# Mutating an antibody against an IS4 family transposase

The antibody Fv examined here covers a surface of a bacterial IS4 family transposase made of a helical stretch, the lysine-rich loop that follows it, and a short loop earlier in the chain. All structures and binding effects described are computed predictions, and none has been measured.

Target sequence, possibly a single domain: MEVLLGFLTSIAANLLRITYLNRTEPNCSADSILTPLQIKVLAAESLENKRKIQHKFNTIAWAIHEIARLGGYLEHRKNTPIGITVLWRGWLELISLCRGWELREKLEKNTYFKPT

Starting Fv: VH: QVQLLESGGGLVQPGRSLRLSCAASGFTFSRYAMHWVRQPPGKGLEWVSGSNPGGTTTVYADSVKGRFTISRDSAKNSLHLQMNSLRVEDTALYYCAKTLFEDTSPEPFPGALDIWGQGTMVTVSS VL: AIRMTQSPSSLSASVGDRVTITCRASQSILLSLNWYQQKPGKAPNLLIYAVYNLQSGVPSRFSGSGSGTDFTLTISSLQPEDFATYYCQQDYDNRLTFGGGTKVEIK

This is the structural model for those sequences.
């Protein structure tokens, strides 16, 4: 219960921070709130899927938009609002992708499976 | 329809001053960062200076810092470059350019430059 | 400061050829890489922003790719109107830095 609640509270805090920054300082660097790995994963997802970048790259506005896309945000018209549920899903997907990246690095270094 | 028109270039002696102007039309001037980029004859592009949309943050290439001052006049939709203590190596075609995306933050604000003017030639010669 | 190195400095190719121009940054700049085309006597035109995004009106024969520090502009089938000089430019920090340019000449 406490571990799950702490995890959910952490996600909620991050979503509140990024949405606040998107309103107040949308062109601020994404580094102000995201880790280098999170930014790299979002950039890789954009490159892999050739997603049209509609906001200046590596800003809060870019990051929140890309996180929303991970959560299933469908953008058919300019200025379509990004819902909080989509952002929650996108943030969870981003965490999962970052974990997958870390696990792959450990496999390449043979951290899990030592040679005999 | 979106246009940038530079003016104020000319032939001047070293140590003298010039003021370049760039008239903007066809877009909301106050929402975009603006830059000056120069090109010496027969050579490549060199960034000179940039200003955020509000004009409150300005940045300069090391080669011009302390000699050049960028400014903007929102009432006239114009960008300016005051060039003091001119040197022979400042000889170039000077372009003004706007960023592709809106930018209301002091940092970071350099970006892709989607609209350029035709340039105004500055020649510094004895 | 981030330095941008373009290669080659010039090239000659025939109409219909696939042309590749490379740009290398002195450090990782993620997707902060733009490409410009400049014809003689004209201002530069933005071709591609953020590595792969075609600017409006740019023909689909132009494409961009790259990762880390190495970036590529490709013209899939060179046309006579593609005779020009091409520049890469980074916008990762609060300075703009252009590559030295690549002059493309049609045989």
């Amino acid at each position: 219960m406490e571990v799950l609640l702490g995890f959910l509270t952490s996600i909620a805090a991050n979503l509140l921070r990024i949405t606040y920054l998107n309103r107040t300082e949308p062109n601020c660097s994404a580094d102000s709130i995201l880790t280098p790995l999170q930014i790299k994963v979002l950039a890789a997802e954009s490159l892999e899927n050739k997603r049209k970048i509609q906001h200046k790259f590596n800003t809060i506005a870019w990051a929140i938009h890309e996180i929303a896309r991970l959560g299933g945000y469908l953008e058919h018209r300019k200025n379509t609002p990004i819902g909080i549920t989509v952002l929650w899903r996108g943030w969870l997907e981003l965490i999962s992708l970052c974990r997958g990246w870390e696990l792959r690095e450990k496999l390449e270094k043979n951290t899990y499976f030592k040679p005999t | 329809q979106v246009q940038l028109l530079e003016s104020g270039g000319g032939l001047v002696q070293p140590g003298r001053s010039l003021r370049l102007s760039c008239a903007a039309s066809g877009f909301t001037f106050s929402r975009y960062a603006m830059h000056w980029v120069r090109q010496p004859p027969g050579k490549g592009l060199e960034w000179v200076s940039g200003s955020n949309p509000g004009g409150t943050t300005t940045v300069y290439a090391d080669s011009v810092k302390g000699r050049f001052t960028i400014s903007r006049d929102s009432a006239k939709n114009s960008l300016h470059l005051q060039m003091n203590s001119l040197r022979v190596e400042d000889t170039a075609l000077y372009y003004c350019a706007k960023t592709l995306f809106e930018d209301t933050s002091p940092e970071p604000f350099p970006g892709a430059l989607d609209i350029w003017g035709q340039g105004t030639m500055v020649t510094v010669s004895s | 400061a981030i330095r941008m190195t373009q290669s080659p400095s010039s090239l000659s190719a025939s109409v219909g050829d696939r042309v590749t121009i490379t740009c290398r940054a002195s450090q990782s700049i993620l997707l902060s890489l733009n490409w410009y085309q400049q014809k003689p006597g004209k201002a530069p035109n933005l071709l591609i922003y953020a590595v792969y995004n075609l600017q409006s009106g740019v023909p689909s024969r132009f494409s961009g790719s790259g990762s880390g520090t190495d970036f590529t502009l490709t013209i899939s089938s060179l046309q006579p109107e593609d005779f020009a000089t091409y520049y890469c430019q980074q916008d990762y920090d609060n300075r703009l830095t252009f590559g030295g340019g690549t002059k493309v000449e049609i045989k």

Numbering runs sequentially along each chain. Antibody residues are labelled heavy-chain or light-chain; unlabelled residues belong to the target. Each step mutates the template, meaning the best design so far.

## Step 1

Should light-chain Leu30Phe and Tyr49Phe be introduced, recognition of the target is predicted to deteriorate sharply. In the template, light-chain Leu30 in CDR-L1 rests against Phe57, while light-chain Tyr49, a framework residue, hydrogen-bonds to Lys52 and the Ile53 backbone. The variant cannot be placed reliably. Losing the tyrosine hydroxyl is a plausible cause, although the paired mutations cannot be separated.

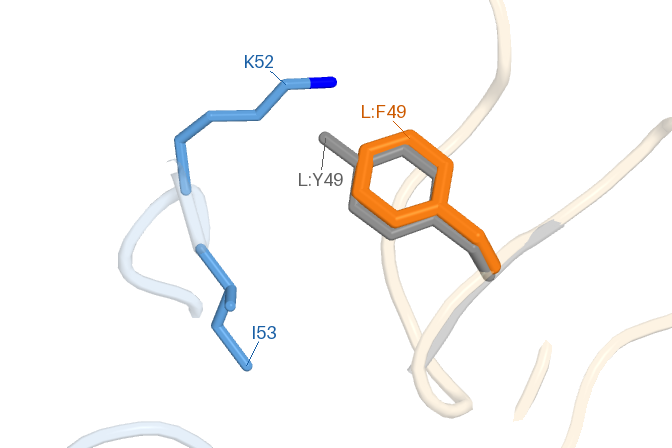
Light-chain Tyr49Phe near Lys52 and Ile53, overlaid on the template pose, with the old side chain gray, the new one orange and target residues blue. Here and below, any dashes link polar atoms that lie close in one sampled model; the description keeps to bonds found in a majority of the models.

## Step 2

With heavy-chain Phe109Tyr and light-chain Ile29Glu, predicted affinity is greatly diminished. The original residues only graze Lys56 and Phe57, respectively, so contacts explain little, and no dependable pose emerges. Light-chain position 29 usually points inward to support CDR-L1, where a charge could be disruptive.

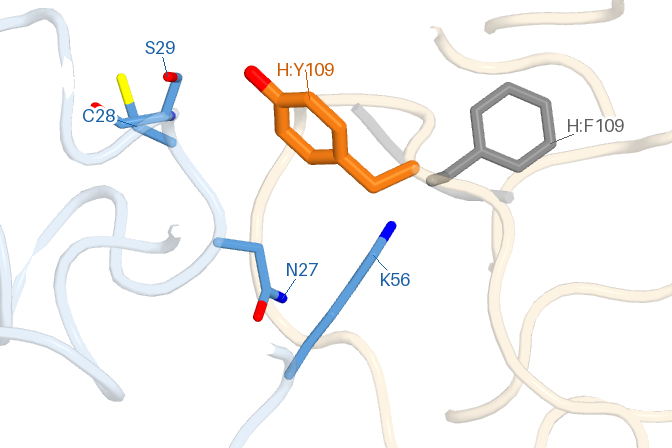
Heavy-chain Phe109Tyr overlaid on the template pose, with Asn27, Cys28, Ser29 and Lys56.

## Step 3

Heavy-chain Pro108Asn and Phe109Ala, combined with light-chain Tyr49Trp and Asn53Leu, are predicted to weaken binding severely. The heavy-chain pair, in CDR-H3, makes little target contact, but both original light-chain residues hydrogen-bond to the Ile53 backbone. The variant's position is uncertain. Leucine has no polar group and tryptophan presents its donor differently, so those bonds may be lost.

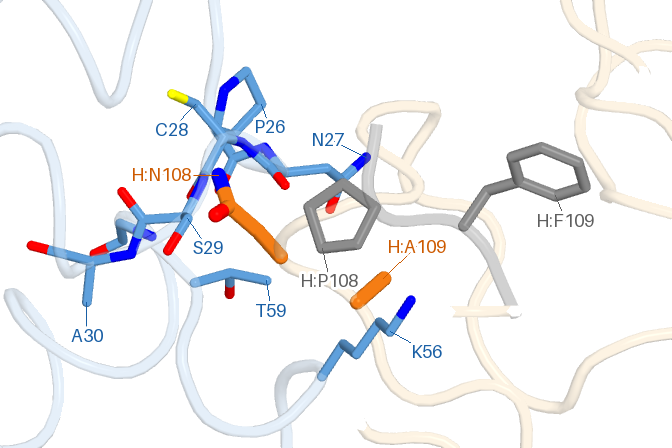
Heavy-chain Pro108Asn and Phe109Ala overlaid on the template pose, near Pro26 to Ala30, Lys56, Thr59 and Ile60.

## Step 4

The heavy-chain Thr99Asp, Leu100Ile, Phe109Gly variant is expected to bind less tightly than the template. Of these positions, only heavy-chain Phe109 brushes the target, at Lys56, yet the variant finds no settled placement. The cause may be indirect, since glycine can loosen a loop.

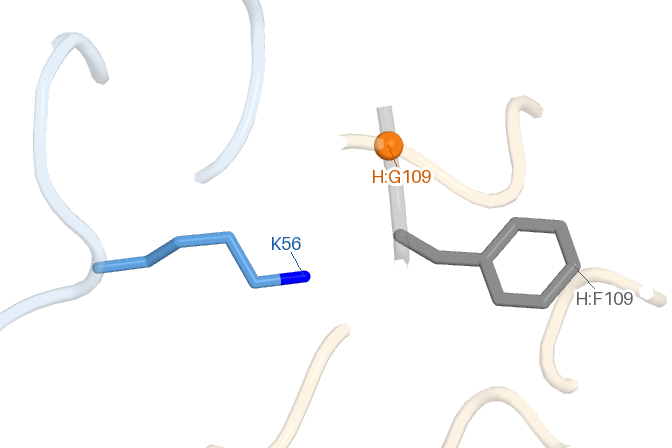
Heavy-chain Phe109Gly beside Lys56.

## Step 5

If heavy-chain Thr104Ser, Ser105Ile and Phe109Tyr are made, modelled recognition deteriorates. In the template, heavy-chain Ser105 lies against Asn27, and the other two residues are peripheral. Isoleucine may suit that polar neighbor poorly, but there is no trustworthy pose to confirm it.

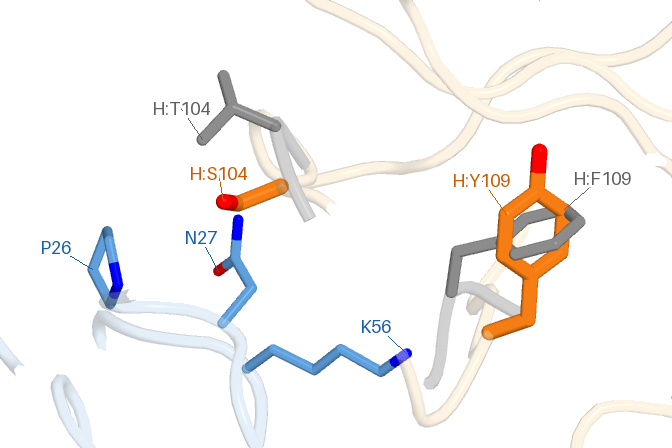
Heavy-chain Phe109Tyr and Thr104Ser overlaid on the template pose, with Pro26, Asn27 and Lys56.

## Step 6

For heavy-chain Pro110Asp with light-chain Leu31Ile and Ala50Thr, computed affinity falls far below the template's. Originally, the heavy-chain Pro110 backbone hydrogen-bonds to Lys56, light-chain Leu31 meets Ala43 and Phe57, and light-chain Ala50 skims Ile53. Aspartate might seem a natural partner for lysine, but this combination yields no reliable complex, and the responsible mutation is unclear.

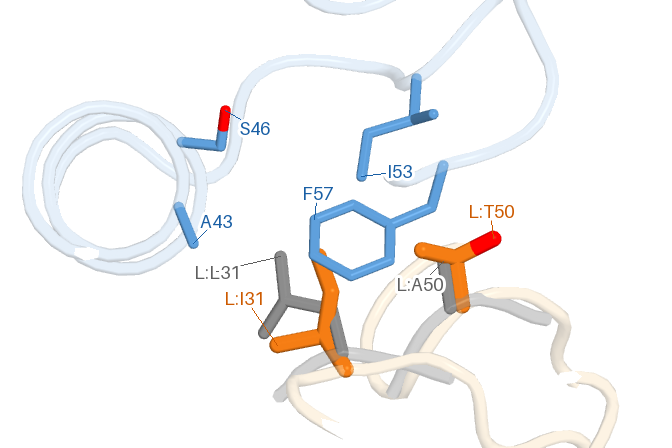
Light-chain Leu31Ile and Ala50Thr overlaid on the template pose, with Ala43, Ser46, Ile53 and Phe57.

## Step 7

Heavy-chain Pro110Thr with light-chain Tyr52Gln and Asn53Thr is predicted to strengthen binding, and all three mutations enter the template.

Heavy-chain Thr110 keeps the backbone bond to Lys56. In CDR-L2, light-chain Tyr52 spreads across Ser46, Leu47, Lys50, Arg51 and Ile53, bonding to the Ser46 and Arg51 backbones. The slimmer glutamine instead lies against Leu47 and bonds to its backbone. Light-chain Thr53 preserves the bond to the Ile53 backbone and leans on Lys52.

Nearby, light-chain Val51 gains contact with Leu47, while light-chain Tyr49 and Leu54 lose their bonds to Lys52. A closer fit around Leu47 may outweigh those losses, though no single mutation can be credited.

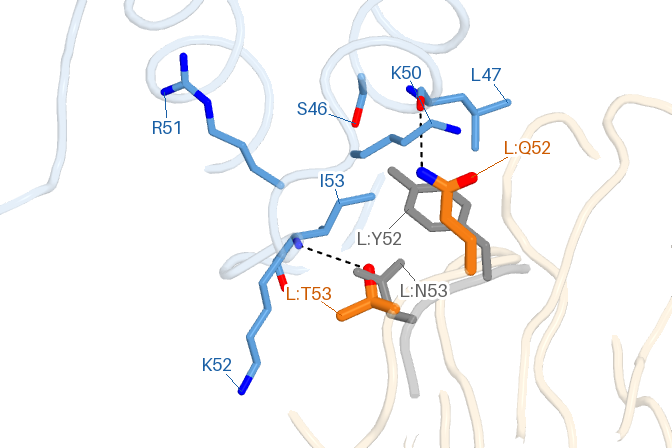
Light-chain Tyr52Gln and Asn53Thr with Ser46, Leu47 and Lys50 to Ile53.

## Step 8

The variant carrying heavy-chain Phe101Trp and light-chain Val51Ala and Gln52Pro is expected to bind far less tightly. In the template, heavy-chain Phe101 lies along Gln54, His55 and Lys56, and both light-chain residues engage Leu47. No clear pose results. Alanine offers less packing surface, proline cannot donate a hydrogen bond, and tryptophan may crowd the loop.

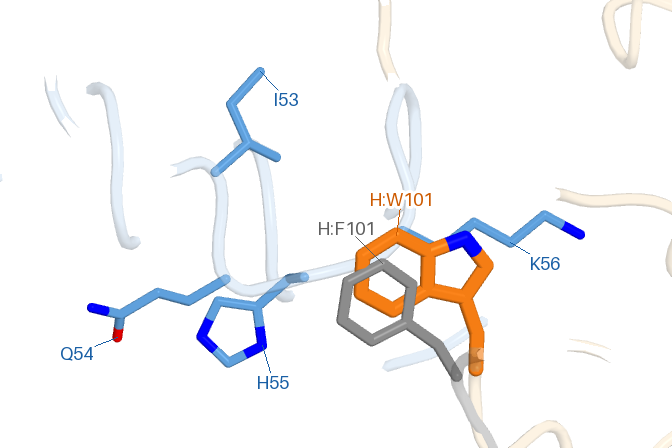
Heavy-chain Phe101Trp overlaid on the template pose, beside Ile53 to Lys56.

## Step 9

Should heavy-chain Thr110Lys and light-chain Leu31Trp and Gln52Leu be made, predicted recognition deteriorates greatly. The variant has no credible placement. Lysine would bring positive charge near Lys56, tryptophan may overfill the space that light-chain Leu31 occupies among Ala43, Leu47 and Phe57, and leucine lacks the amide that can bond to the Leu47 backbone.

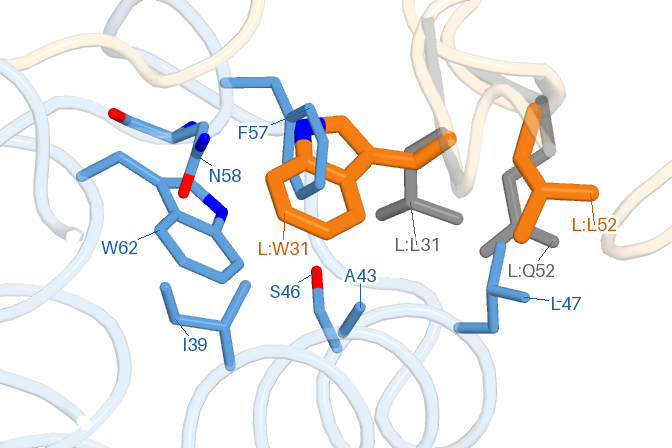
Light-chain Leu31Trp and Gln52Leu overlaid on the template pose, with Ile39, Ala43, Ser46, Leu47, Phe57, Asn58 and Trp62.

## Step 10

With heavy-chain Phe101Leu and Asp103Thr and light-chain Leu31Phe, modelled affinity is diminished. The antibody sits differently. Light-chain Phe31 still meets Ala43, Leu47 and Phe57, but heavy-chain Leu101 leaves Gln54 to Lys56 for Ser29, Asn58 and Thr59. Heavy-chain Thr103 hydrogen-bonds to Asp31 and Ser32, whereas the aspartate only grazes Asn27 and Lys56. These new bonds apparently fail to compensate, and the phenyl ring at heavy-chain 101 may help hold the original orientation.

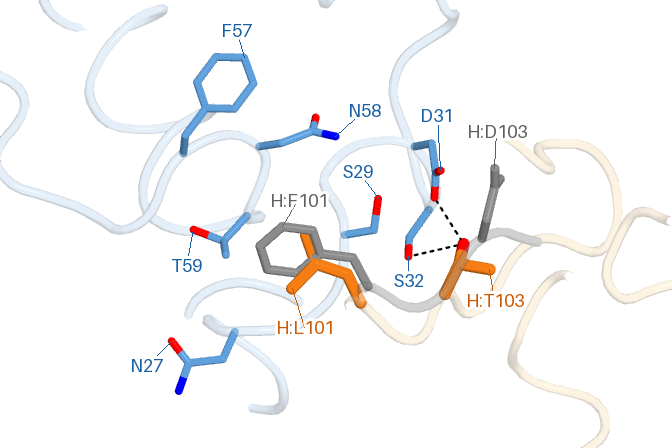
Heavy-chain Phe101Leu and Asp103Thr, with the template laid onto the variant's pose, near Asn27, Ser29, Asp31, Ser32 and Phe57 to Thr59.

## Step 11

Heavy-chain Thr99Asn and Gly111Ser, together with light-chain Leu30Tyr and Leu31Val, are predicted to strengthen binding, and this variant becomes the template.

Light-chain Tyr30 keeps the contact with Phe57, now offering it an aromatic partner. The smaller light-chain Val31 retains Leu47 and Phe57 but releases Ala43. Heavy-chain Asn99 makes no steady contact, and heavy-chain Ser111 just reaches Lys56.

Unmutated residues also respond: heavy-chain Thr104 and Ser105 gain hydrogen bonds to Asn27, and heavy-chain Pro108 settles against Lys56. The benefit could come from a reshaped CDR-H3, better packing on Phe57, or both.

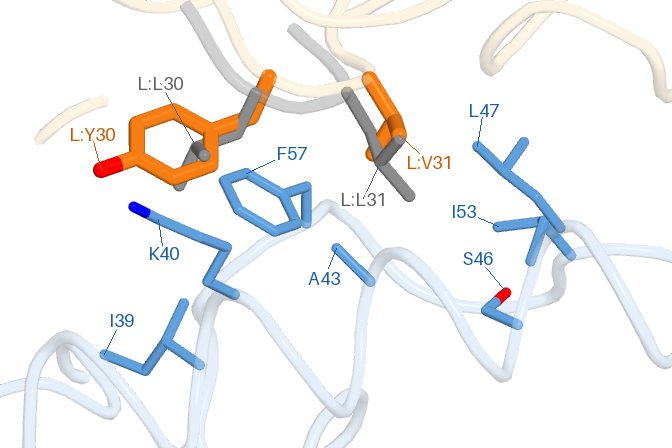
Light-chain Leu31Val and Leu30Tyr with Ile39, Lys40, Ala43, Ser46, Leu47, Ile53 and Phe57.

## Step 12

The light-chain Tyr30Asp, Ala50Ile, Thr53Val variant is expected to bind much less tightly than the template. Its pose is unresolved, but each mutation carries a risk. Aspartate replaces the ring beside Phe57 with a charge, and isoleucine adds bulk where alanine already meets Ile53. Valine resembles threonine in shape but lacks the hydroxyl that can bond to the Ile53 backbone.

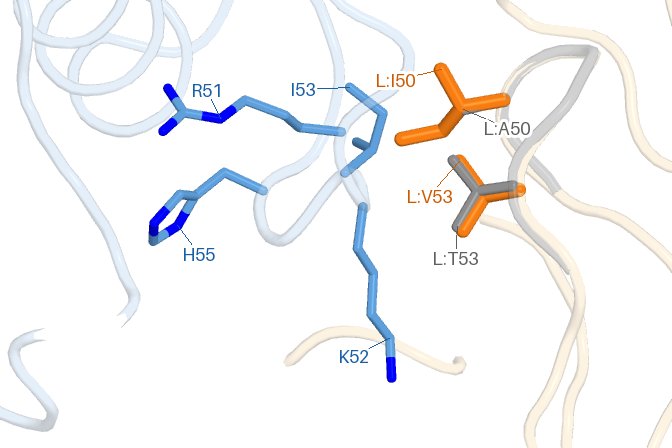
Light-chain Thr53Val and Ala50Ile overlaid on the template pose, with Arg51, Lys52, Ile53 and His55.

## Step 13

If heavy-chain Ala112Pro and light-chain Ser32Thr are introduced, recognition is predicted to improve, and both are carried forward. The serine scarcely reaches Phe57, whereas threonine, with its extra methyl group, packs against it. Heavy-chain position 112 has no steady contact before or after, so any contribution from proline is probably through loop shape.

Elsewhere, light-chain Asp91 in CDR-L3 forms a salt bridge with Lys56, and light-chain Val31 reaches Ala43. The heavy-chain Asp103 backbone gains a bond to Asn27 as heavy-chain Thr104 loses one.

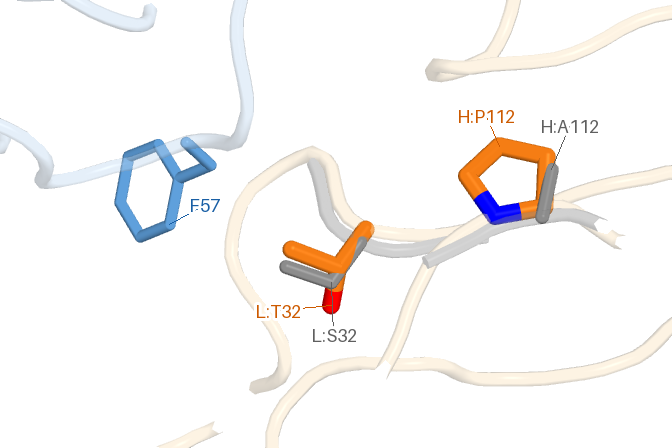
Light-chain Ser32Thr and heavy-chain Ala112Pro, shown with Phe57.

## Step 14

For light-chain Tyr49Leu and Gln52His, computed affinity is greatly diminished. The antibody shifts: light-chain Leu49 lands on Phe57 instead of Ile53, and light-chain His52 leaves Leu47, merely brushing Asp31 and Asn58. The original residues hydrogen-bond to the backbones of Ile53 and Leu47, which suggests that these bonds help position the light chain.

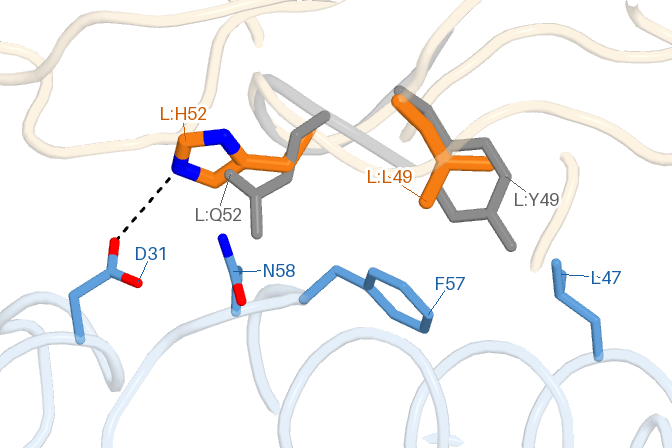
Light-chain Gln52His and Tyr49Leu, with the template laid onto the variant's pose, near Asp31, Leu47, Phe57 and Asn58.

## Step 15

Heavy-chain Thr104Pro with light-chain Tyr92Phe is predicted to weaken binding. Heavy-chain position 104 still grazes Asn27 but loses a faint touch on Lys56, and light-chain position 92 remains at the edge of Phe57. Such small differences do not explain the decline; proline may constrain CDR-H3 unfavorably.

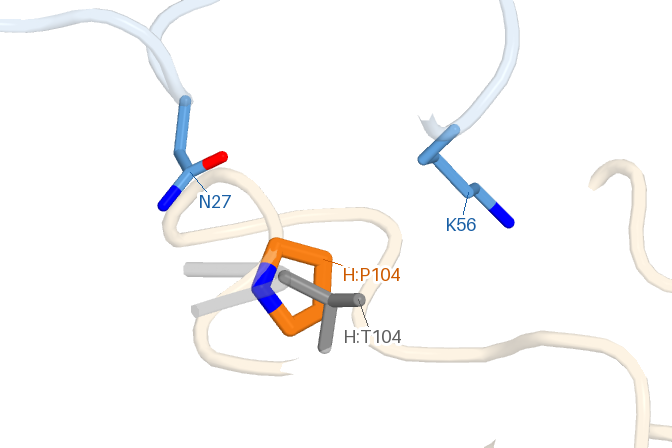
Heavy-chain Thr104Pro with Asn27 and Lys56.

## Step 16

The light-chain Tyr30Leu, Gln52Tyr, Thr53Asn variant is expected to bind far less tightly than the template. These mutations restore starting residues, replacing the side chains that contact Lys40 and Phe57, Leu47, and Lys52 and Ile53, respectively. No reliable pose remains. Residues tolerated at the start may no longer fit once their neighbors have changed.

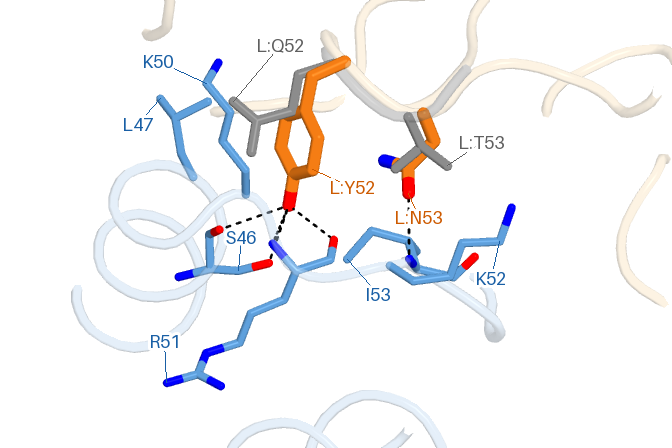
Light-chain Gln52Tyr and Thr53Asn with Ser46, Leu47 and Lys50 to Ile53.

## The resulting design

The best design is the template from step 13. It carries heavy-chain Thr99Asn, Pro110Thr, Gly111Ser and Ala112Pro, and light-chain Leu30Tyr, Leu31Val, Ser32Thr, Tyr52Gln and Asn53Thr. It is predicted to bind far better than the starting Fv, with moderate confidence in the modelled interface.

Final Fv: VH: QVQLLESGGGLVQPGRSLRLSCAASGFTFSRYAMHWVRQPPGKGLEWVSGSNPGGTTTVYADSVKGRFTISRDSAKNSLHLQMNSLRVEDTALYYCAKNLFEDTSPEPFTSPLDIWGQGTMVTVSS VL: AIRMTQSPSSLSASVGDRVTITCRASQSIYVTLNWYQQKPGKAPNLLIYAVQTLQSGVPSRFSGSGSGTDFTLTISSLQPEDFATYYCQQDYDNRLTFGGGTKVEIK

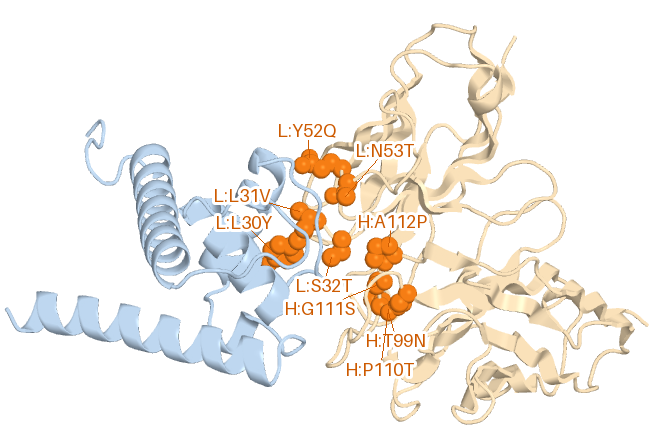
The final complex, with the target pale blue, the antibody pale orange and side chains that differ from the start as orange spheres.

## What this target wants from a binder

Around Ala43, Leu47 and Phe57, the predictions favor close nonpolar packing: an aromatic light-chain Tyr30, compact light-chain Val31 and Val51, and the methyl-bearing light-chain Thr32.

The exposed backbones of Leu47 and Ile53 favor hydrogen-bonding side chains, supplied by light-chain Gln52, Tyr49 and Thr53, with a small light-chain Ala50 beside Ile53. Further along the loop, heavy-chain Phe101 lays its ring against Ile53 to Lys56. Lys56 takes polar partners in heavy-chain Thr110 and acidic light-chain Asp91, while heavy-chain Asp103 and Pro106 engage the loop at Asn27.

The predictions discourage nonpolar replacements at light-chain 49, 52 and 53, charge at light-chain 29 and 30 or heavy-chain 110, extra bulk at light-chain 31 and 50, and replacing heavy-chain Phe101 or Phe109. Because every step combines mutations, these preferences remain inferences about individual positions.